# Mutating a helical minibinder against a SmpA/OmlA domain protein

How can a small helical protein hold a surface that mixes charged side chains with greasy ones, many of them on loops? Charges need suitable partners to repay the water they shed, while nonpolar groups need a close fit. This site, on a lipoprotein SmpA/OmlA domain-containing protein from Comamonadaceae, poses both problems to a 91-residue minibinder. All structures here are computer models, and all binding outcomes are predictions drawn from them rather than measurements.

Target sequence: MHSPRSCAIAFLVAAALAACANQPPTASGLAMGASQAEARSLWGEPLAVYASKQGSIWFYDTGVRTLQRQRIVFDAQGRVQQQGSAWSRAAFAQVQPGWDSQQVLHHFGPPIRQEAPRSSILQERDDAPQERLRASRPPATAQAKHWLYGFREHTRYYAVVLTVENGRVTAVNIQEDMPQNSF

Starting binder: DRALMRAAYRRSPRLRKFMRLAMELHDRIEERNEAQGPGEPLRNNPLFRRLKRAYRRFVREVERRYERGDLDIDEILDEYEPLLEAIRADV

Predicted starting complex, target first:
């Protein structure tokens, strides 16, 4: 049978360990004004770093199945100026045709992957003669690419597909899709 | 591989429910594991191992039947849904 003192001691130790436990990247983030060295010490190496006029933009993933990415803006002195969750319905809803691809990277970081748009049977039929003609030309940098992002709301996963042509977003599609899971 | 599962997911409301249940159980098992204080990693948790095994076997069976040309997702779900429900009952 458990004594009240044993339960209280166990509770206090558990609370203390939770307070000292690892802090995964969270919405509460780093202390304002924290340095880049402090970020690396707490969360490790960033997934991506981009230079900006005022400093740098860092990204961290919190986990494969969470589809959460922290974005941290450091000022020119390497101190946290802004931070928060980068991948959400609200964040992706801001994307419009005409955004350049660097703007996308600075807002969301690198996509999960980039891939050529898949064609339907009808599109493949329509493209076959043109593909033979285009095979005699330099590879087109104008060819559309799908940049895949995502976000999670409870147990629902949403794929975000940005169509990028000539370094600019031309379409945005958000739809529920299969969970990304690393079981 | 993932292309096959994604296509099936898009066509089968029943598969969508199955996979969402797997994600719910993953979340609940992880939360329970963390609530037990400092202890073993999630990968050693018995409920998590049961869930992972059941899910991986499900995916493997889908792929195997597809390669044979006799995939019926509902037949496989009939076999694996009770495994997840048994795990759910233990969480």
């Amino acid at each position: 049978m458990h004594s009240p003192r044993s339960c209280a001691i166990a509770f206090l130790v558990a609370a203390a360990l939770a307070a000292c436990a690892n802090q995964p990247p969270t919405a509460s983030g780093l202390a304002m004004g924290a340095s880049q060295a402090e970020a690396r010490s707490l969360w490790g190496e960033p997934l991506a770093v981009y230079a900006s006029k005022q400093g740098s933009i860092w990204f961290y993933d919190t986990g494969v199945r969470t589809l959460q990415r922290q974005r941290i803006v450091f000022d020119a002195q390497g101190r946290v100026q802004q931070q928060g969750s980068a991948w959400s319905r609200a964040a992706f809803a801001q994307v419009q045709p005409g955004w350049d691809s660097q703007q996308v990277l600075h807002h969301f970081g690198p996509p999960i992957r980039q891939e050529a748009p898949r064609s339907s049977i009808l599109q493949e039929r329509d493209d076959a003669p043109q593909e033979r003609l285009r095979a005699s030309r330099p590879p087109a940098t104008a060819q559309a690419k799908h940049w895949l992002y995502g976000f999670r709301e409870h147990t629902r996963y949403y794929a975000v597909v940005l169509t990028v042509e000539n370094g600019r977003v031309t379409a945005v599609n958000i739809q529920e899709d299969m969970p990304q899971n690393s079981f | 591989d993932r292309a096959l599962m994604r296509a099936a997911y898009r066509r089968s409301p029943r598969l969508r429910k199955f996979m969402r249940l797997a994600m719910e159980l993953h979340d609940r098992i992880e939360e329970r594991n963390e609530a037990q204080g400092p202890g073993e990693p999630l990968r050693n948790n018995p409920l998590f191992r049961r869930l992972k095994r059941a899910y991986r076997r499900f995916v493997r069976e889908v792929e195997r039947r597809y390669e044979r040309g006799d995939l019926d997702i509902d037949e496989i779900l009939d076999e694996y849904e009770p495994l997840l429900e048994a795990i759910r009952a233990d969480v």

At the start, binder helix 1 lies along the target's Glu176 to Pro179. Helix 2 crosses target Thr155, Arg156 and Tyr157 and forms salt bridges with Arg65, Arg152 and Glu176. Helix 3 gathers around the target's last residue, Phe183. All mutations are in the binder, and each design is made from and compared with the running best, initially the starting binder.

1. Tyr9Trp + Arg16Gln is predicted to bind more tightly and becomes the running best. On helix 1, tryptophan gives up tyrosine's hydrogen bond to target Glu176 but still covers Glu176 through Pro179, where its broader ring plausibly buries more surface. Position 16 on helix 2 loses only a marginal contact. Binder Met19 now reaches target Pro179, while the salt bridges from binder Arg10 and Arg20 disappear, suggesting that they are dispensable.

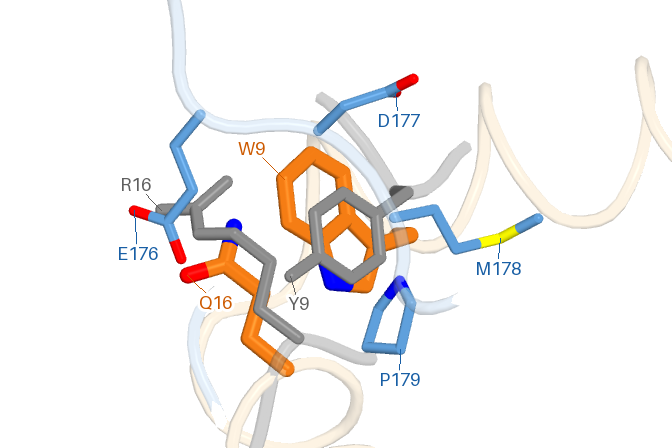
Tyr9Trp + Arg16Gln near target Glu176 to Pro179, with old side chains gray, new ones orange and target residues blue. Here and below, any dashes link polar atoms that lie close in one sampled model; the description keeps to bonds found in a majority of the models.

2. Met23Asp + His26Glu is strongly disfavored by the calculation. In the running best, Met23 rests against target Thr155, Tyr157 and Pro179, while His26 hydrogen-bonds to Arg65 and touches Phe183. The variant yields no reliable pose. Burying carboxylates in this partly nonpolar patch is probably costly, even with an arginine nearby.

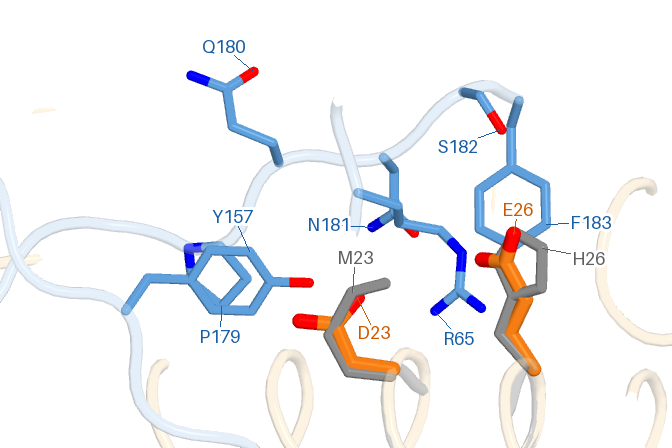
Met23Asp + His26Glu laid onto the earlier pose, near target Arg65, Tyr157, Pro179 and Phe183.

3. Trp9Pro + Lys52Leu is expected to reduce affinity sharply, and the model cannot place the binder with confidence. Proline removes the ring covering target Glu176 to Pro179 and tends to disrupt helices. Leucine replaces a helix 3 lysine that lies against target Phe183. Either change could be responsible.

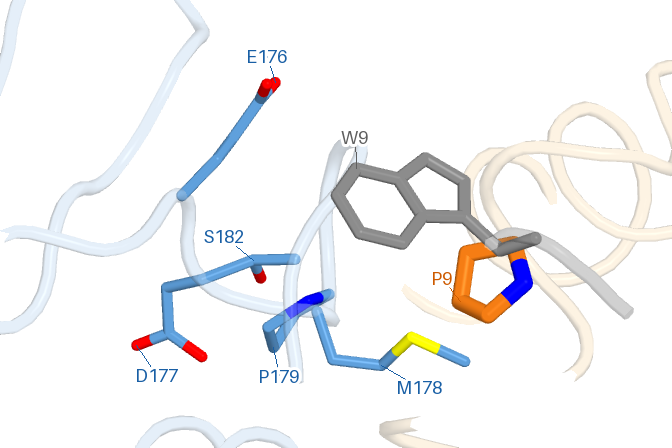
Trp9Pro beside target Glu176 to Pro179 and Ser182.

4. Met19Phe + Arg56Lys leaves predicted affinity about the same, so the running best stays. Phenylalanine on helix 2 meets target Met178 and Pro179 just as methionine does, apparently trading one adequate nonpolar group for another. Lysine on helix 3 sits closer to target Phe183 than arginine, with no evident benefit.

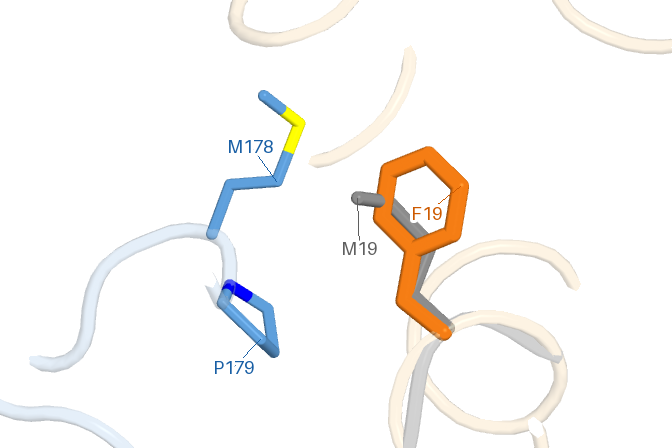
Met19Phe beside target Met178 and Pro179, with the old binder laid onto the new pose.

5. Trp9Tyr + Phe48Tyr is predicted to bind far more weakly. Tyr9 recovers its hydrogen bond to target Glu176 but covers only Met178 and Pro179. Tyr48 on helix 3 still meets target Phe183, perhaps bringing a hydroxyl into a nonpolar cluster. The pose shifts, and binder Asp27 loses its salt bridge to target Arg65. A restored hydrogen bond need not make up for lost fit.

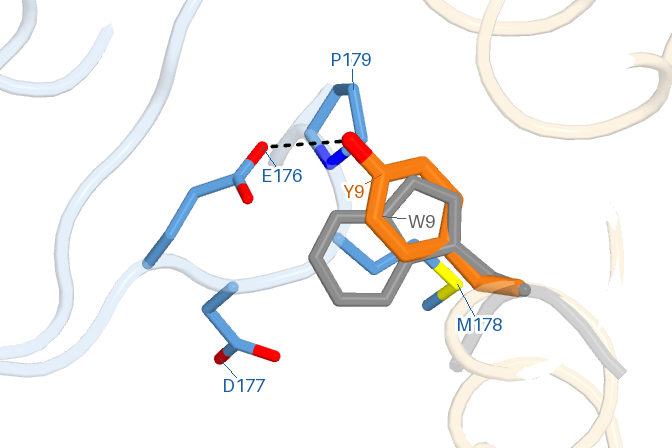
Trp9Tyr beside target Glu176 to Pro179.

6. The calculation heavily disfavors Met19Leu + Met23Asp. The binder adopts a different pose, with Leu19 leaving target Met178 for Arg65, Pro179, Gln180 and Phe183. Asp23 forms a salt bridge with Arg65 and a hydrogen bond to Tyr157, but loses methionine's contacts with Thr155 and Pro179. The charge seems to find partners only at the expense of the original arrangement.

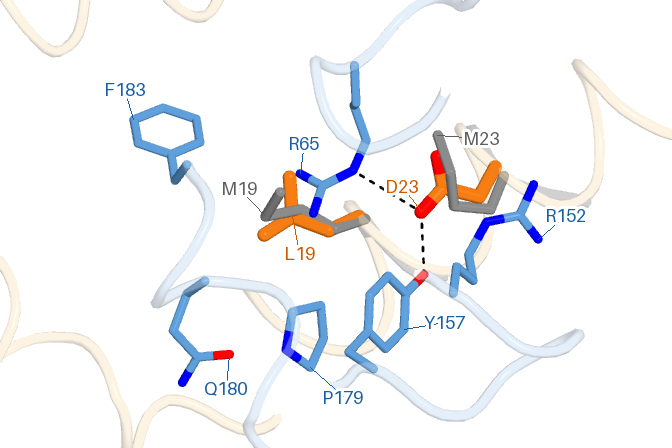
Met19Leu + Met23Asp near target Arg65, Tyr157, Pro179 and Phe183, with the old binder laid onto the new pose.

7. Met23Leu + Arg56Glu is expected to enhance affinity, and both mutations carry forward. Leucine keeps target Thr155 and Tyr157, releases Pro179, and adds Arg65, Arg152 and Asn181. Binder His26 and the backbone of Ala22 gain hydrogen bonds to Asn181, suggesting that the branched side chain lets this loop settle against helix 2. Position 56 only grazes target Phe183 before and after, although its charge reversal may contribute.

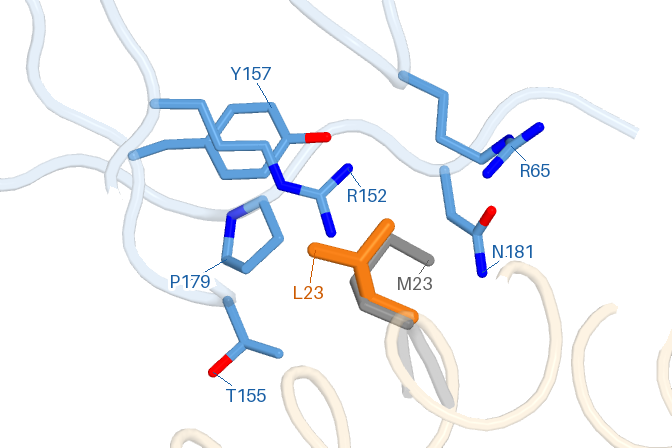
Met23Leu among target Arg65, Arg152, Thr155, Tyr157, Pro179 and Asn181, with the old binder laid onto the new pose.

8. Glu24Phe + Lys52Gly is predicted to bind more weakly. Position 24 on helix 2 hardly reaches target Thr155 with either side chain. Glycine removes most of position 52's contact with target Phe183 and may loosen helix 3. Target Asn181 exchanges its hydrogen bonds with binder Ala22 and His26 for contacts with Met19 and Tyr55, apparently a poor trade.

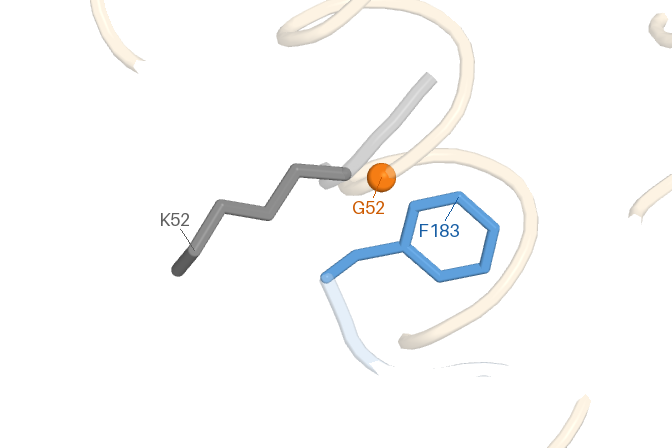
Lys52Gly beside target Phe183.

9. With Leu23Asp + Asp27Glu, expected affinity falls steeply. Asp23 again bonds to target Arg65 and Tyr157, while the longer Glu27 keeps only Arg152 of the arginine pair that Asp27 bridges. The pose shifts, and binder His26 loses its hydrogen bonds to Arg65 and Asn181. Every design with Asp23 so far fares badly, which implicates that charge, though it never appears alone.

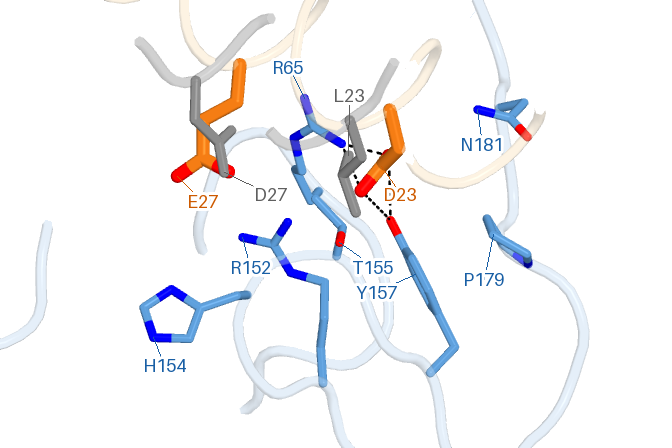
Leu23Asp + Asp27Glu near target Arg65, Arg152, Tyr157 and Asn181.

10. Glu30Arg + Leu51Ala is disfavored by the calculation. Glu30 on helix 2 forms a salt bridge with target Arg65, whereas arginine carries the same charge as that partner and makes no lasting contact. Ala51 on helix 3 still touches target Phe183, but with less surface than leucine. New hydrogen bonds to the backbone of the target's tail do not appear to compensate.

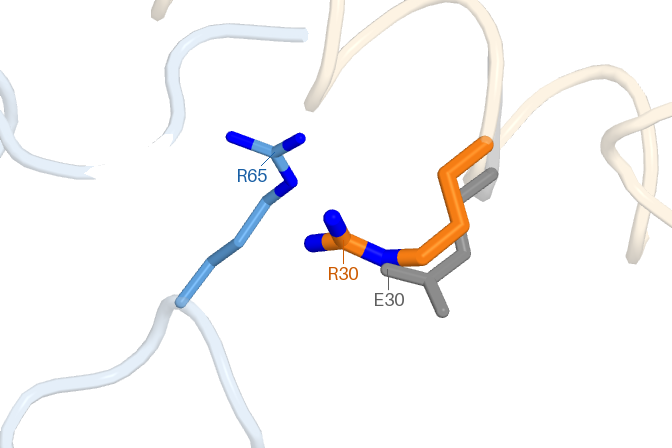
Glu30Arg near target Arg65.

11. Much weaker binding is predicted for Leu23Gly + His26Tyr. Glycine all but vacates the patch that leucine fills. Tyrosine still lies against target Arg65 and Phe183 but lacks histidine's hydrogen bonds to Arg65 and Asn181. The pose shifts and binder Glu30 loses its salt bridge, so both nonpolar filling and polar geometry probably suffer.

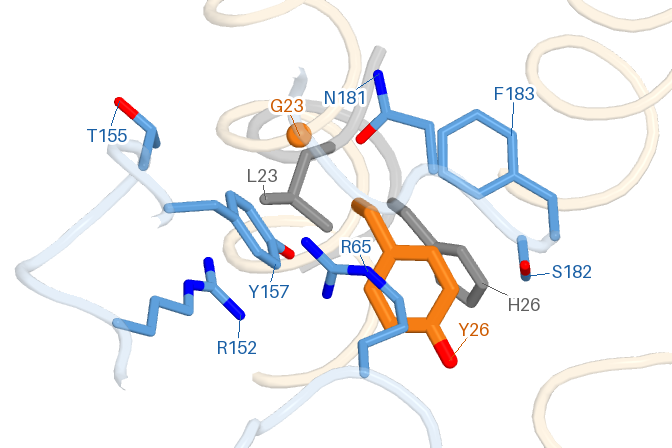
Leu23Gly + His26Tyr near target Arg65, Thr155, Tyr157, Asn181 and Phe183.

12. Ala22Phe + Leu51Ala is expected to reduce affinity greatly. Phe22 reaches target Phe183, which Ala51 still touches, but position 22 loses its backbone hydrogen bond to Asn181. As the pose shifts, binder Leu23 and His26 also part from Asn181. Design 10 shares Leu51Ala and suffers less, hinting that the bulky ring crowds the loop.

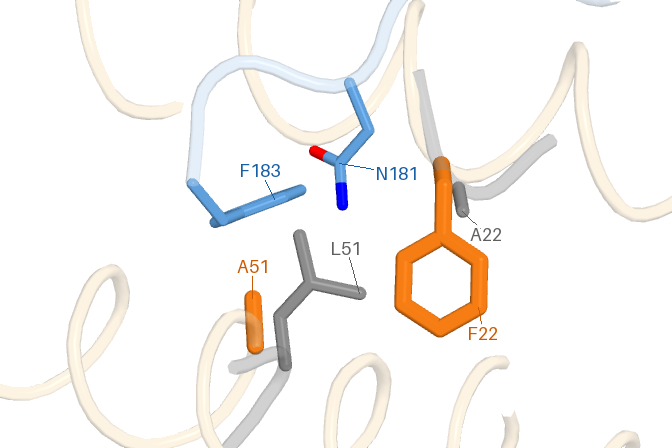
Ala22Phe + Leu51Ala near target Asn181 and Phe183.

13. Glu24Arg + Lys52Leu is strongly disfavored, with no dependable pose in the model. Glu24 is peripheral, just brushing target Thr155, while Lys52 lies along Phe183. Lys52Leu also appears in design 3, which raises suspicion of it. Lysine's positive charge may suit the carboxylate at the end of the target chain, but that is an inference.

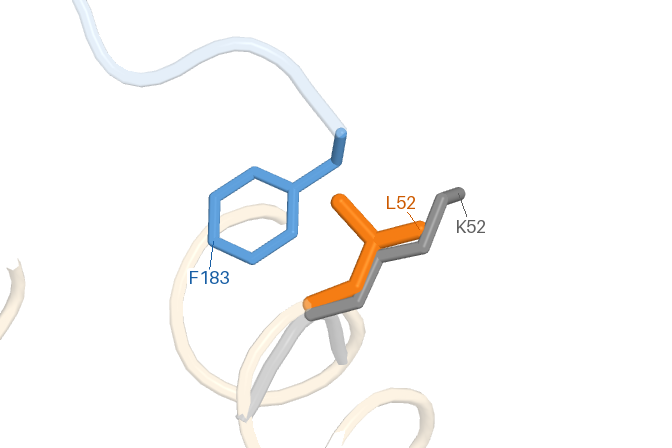
Lys52Leu laid onto the earlier pose, beside target Phe183.

14. Arg11Lys + Lys52Glu is predicted to bind much more weakly, and its placement is uncertain. Arg11 on helix 1 sits near the like-charged target Arg125, and lysine preserves that charge. The more drastic change is at position 52, where glutamate could repel the terminal carboxylate of target Phe183. Without a pose, neither mutation can be singled out.

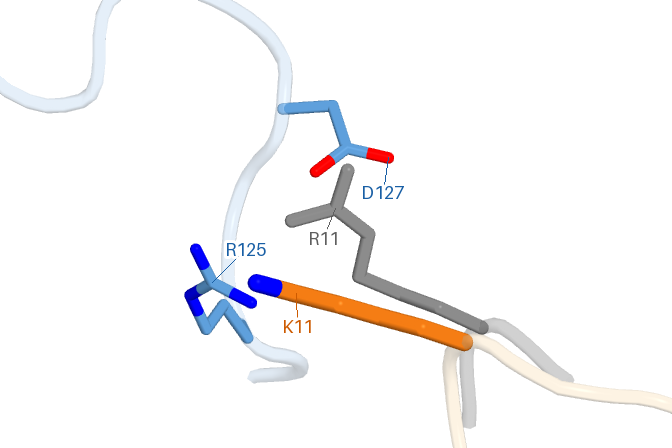
Arg11Lys laid onto the earlier pose, near target Arg125 and Asp127.

15. A large loss of affinity is expected for Glu30Asp + Leu51Phe. Aspartate keeps the charge but loses the salt bridge to target Arg65, presumably because it is too short. Phe51 still meets target Phe183, and its bulk may displace the tail. The pose shifts, and binder Ala22, Leu23 and His26 lose contacts with target Asn181.

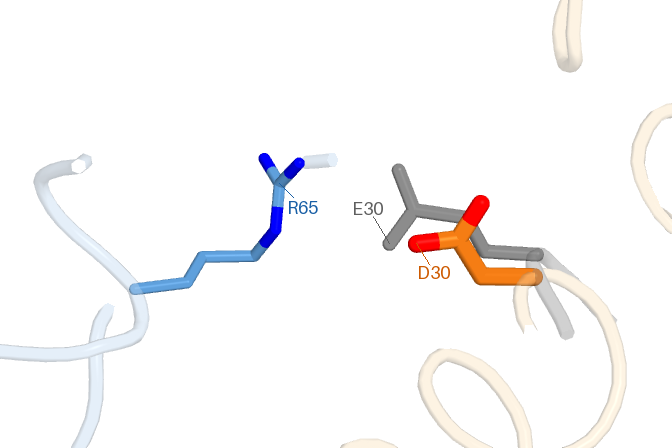
Glu30Asp near target Arg65.

16. Arg2Gln + Leu23Val is favored by the calculation and becomes the running best. Gln2, in the loop before helix 1, rests against target Met178, which arginine only skims. Valine retains target Thr155, Tyr157 and Asn181, regains Pro179, and withdraws from Arg65 and Arg152. Its compact shape may match the uncharged part of this patch better.

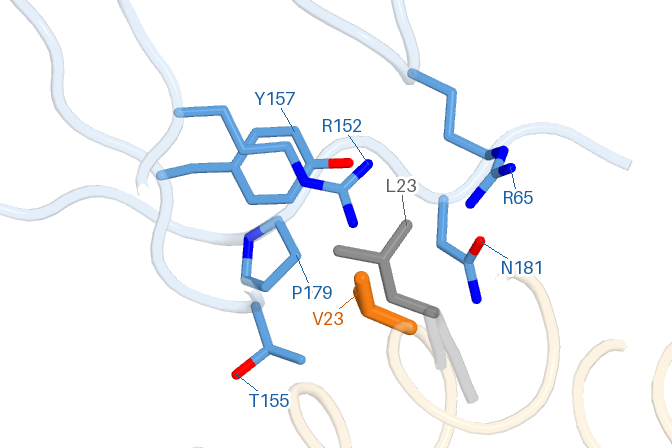
Leu23Val among target Arg65, Arg152, Thr155, Tyr157, Pro179 and Asn181.

17. Gln2Arg + Gln16Arg makes no clear difference to predicted affinity, and the running best stands. Arg2 now touches target Met178 as glutamine does, and position 16 has no stable partner either way. Some contacts with target Asn181 lapse without evident cost, so they are not a sure guide. Reverting both glutamines matters so little that Trp9 and Val23 probably account for the gains in designs 1 and 16.

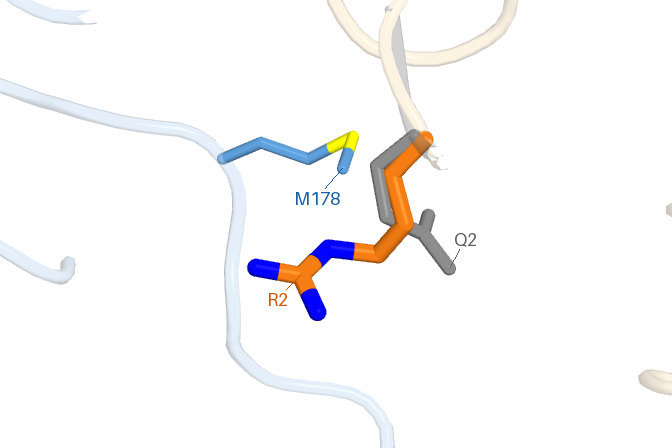
Gln2Arg beside target Met178, with the old binder laid onto the new pose.

The best design overall is design 16, which differs from the start by Arg2Gln + Tyr9Trp + Arg16Gln + Met23Val + Arg56Glu. It has a confidently modeled interface and is predicted to bind far more tightly than the starting binder.

Final binder: DQALMRAAWRRSPRLQKFMRLAVELHDRIEERNEAQGPGEPLRNNPLFRRLKRAYERFVREVERRYERGDLDIDEILDEYEPLLEAIRADV

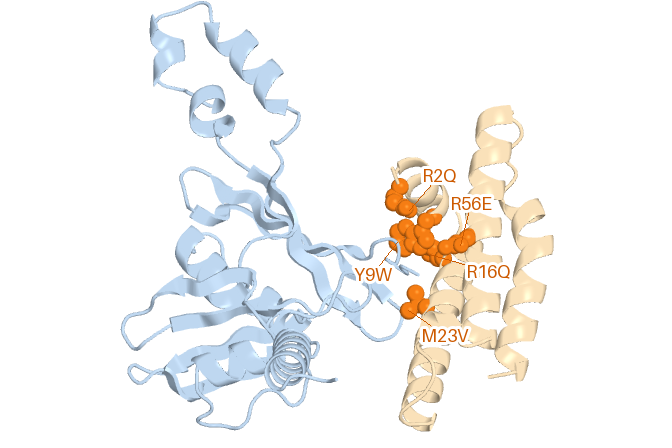
The final complex, with the target pale blue, the binder pale orange and side chains that differ from the start as orange spheres.

For this target, the predictions favor a broad aromatic, tryptophan, at binder position 9, over target Glu176 to Pro179. Binder Met5 and position 19, either methionine or phenylalanine, add nonpolar cover for Met178, and Arg6 pairs with target Asp177. Position 23 does best with a compact, branched hydrophobic residue against target Thr155, Tyr157 and Pro179, flanked by a small Ala22 and a hydrogen-bonding His26.

Acidic residues are favored where they reach the target's arginines: aspartate at 27 for Arg65 and Arg152, and the longer glutamate at 30 for Arg65. Target Phe183 is best enclosed by the binder's original Phe48, Leu51, Lys52 and Tyr55.

The predictions argue against aspartate or glycine at 23, proline at 9, bulk at 22, resizing Leu51, and replacing His26, Glu30 or Lys52. Because mutations come in pairs, these warnings remain inferences, firmest for Asp23 and the loss of Lys52, where the pattern recurs with different partners.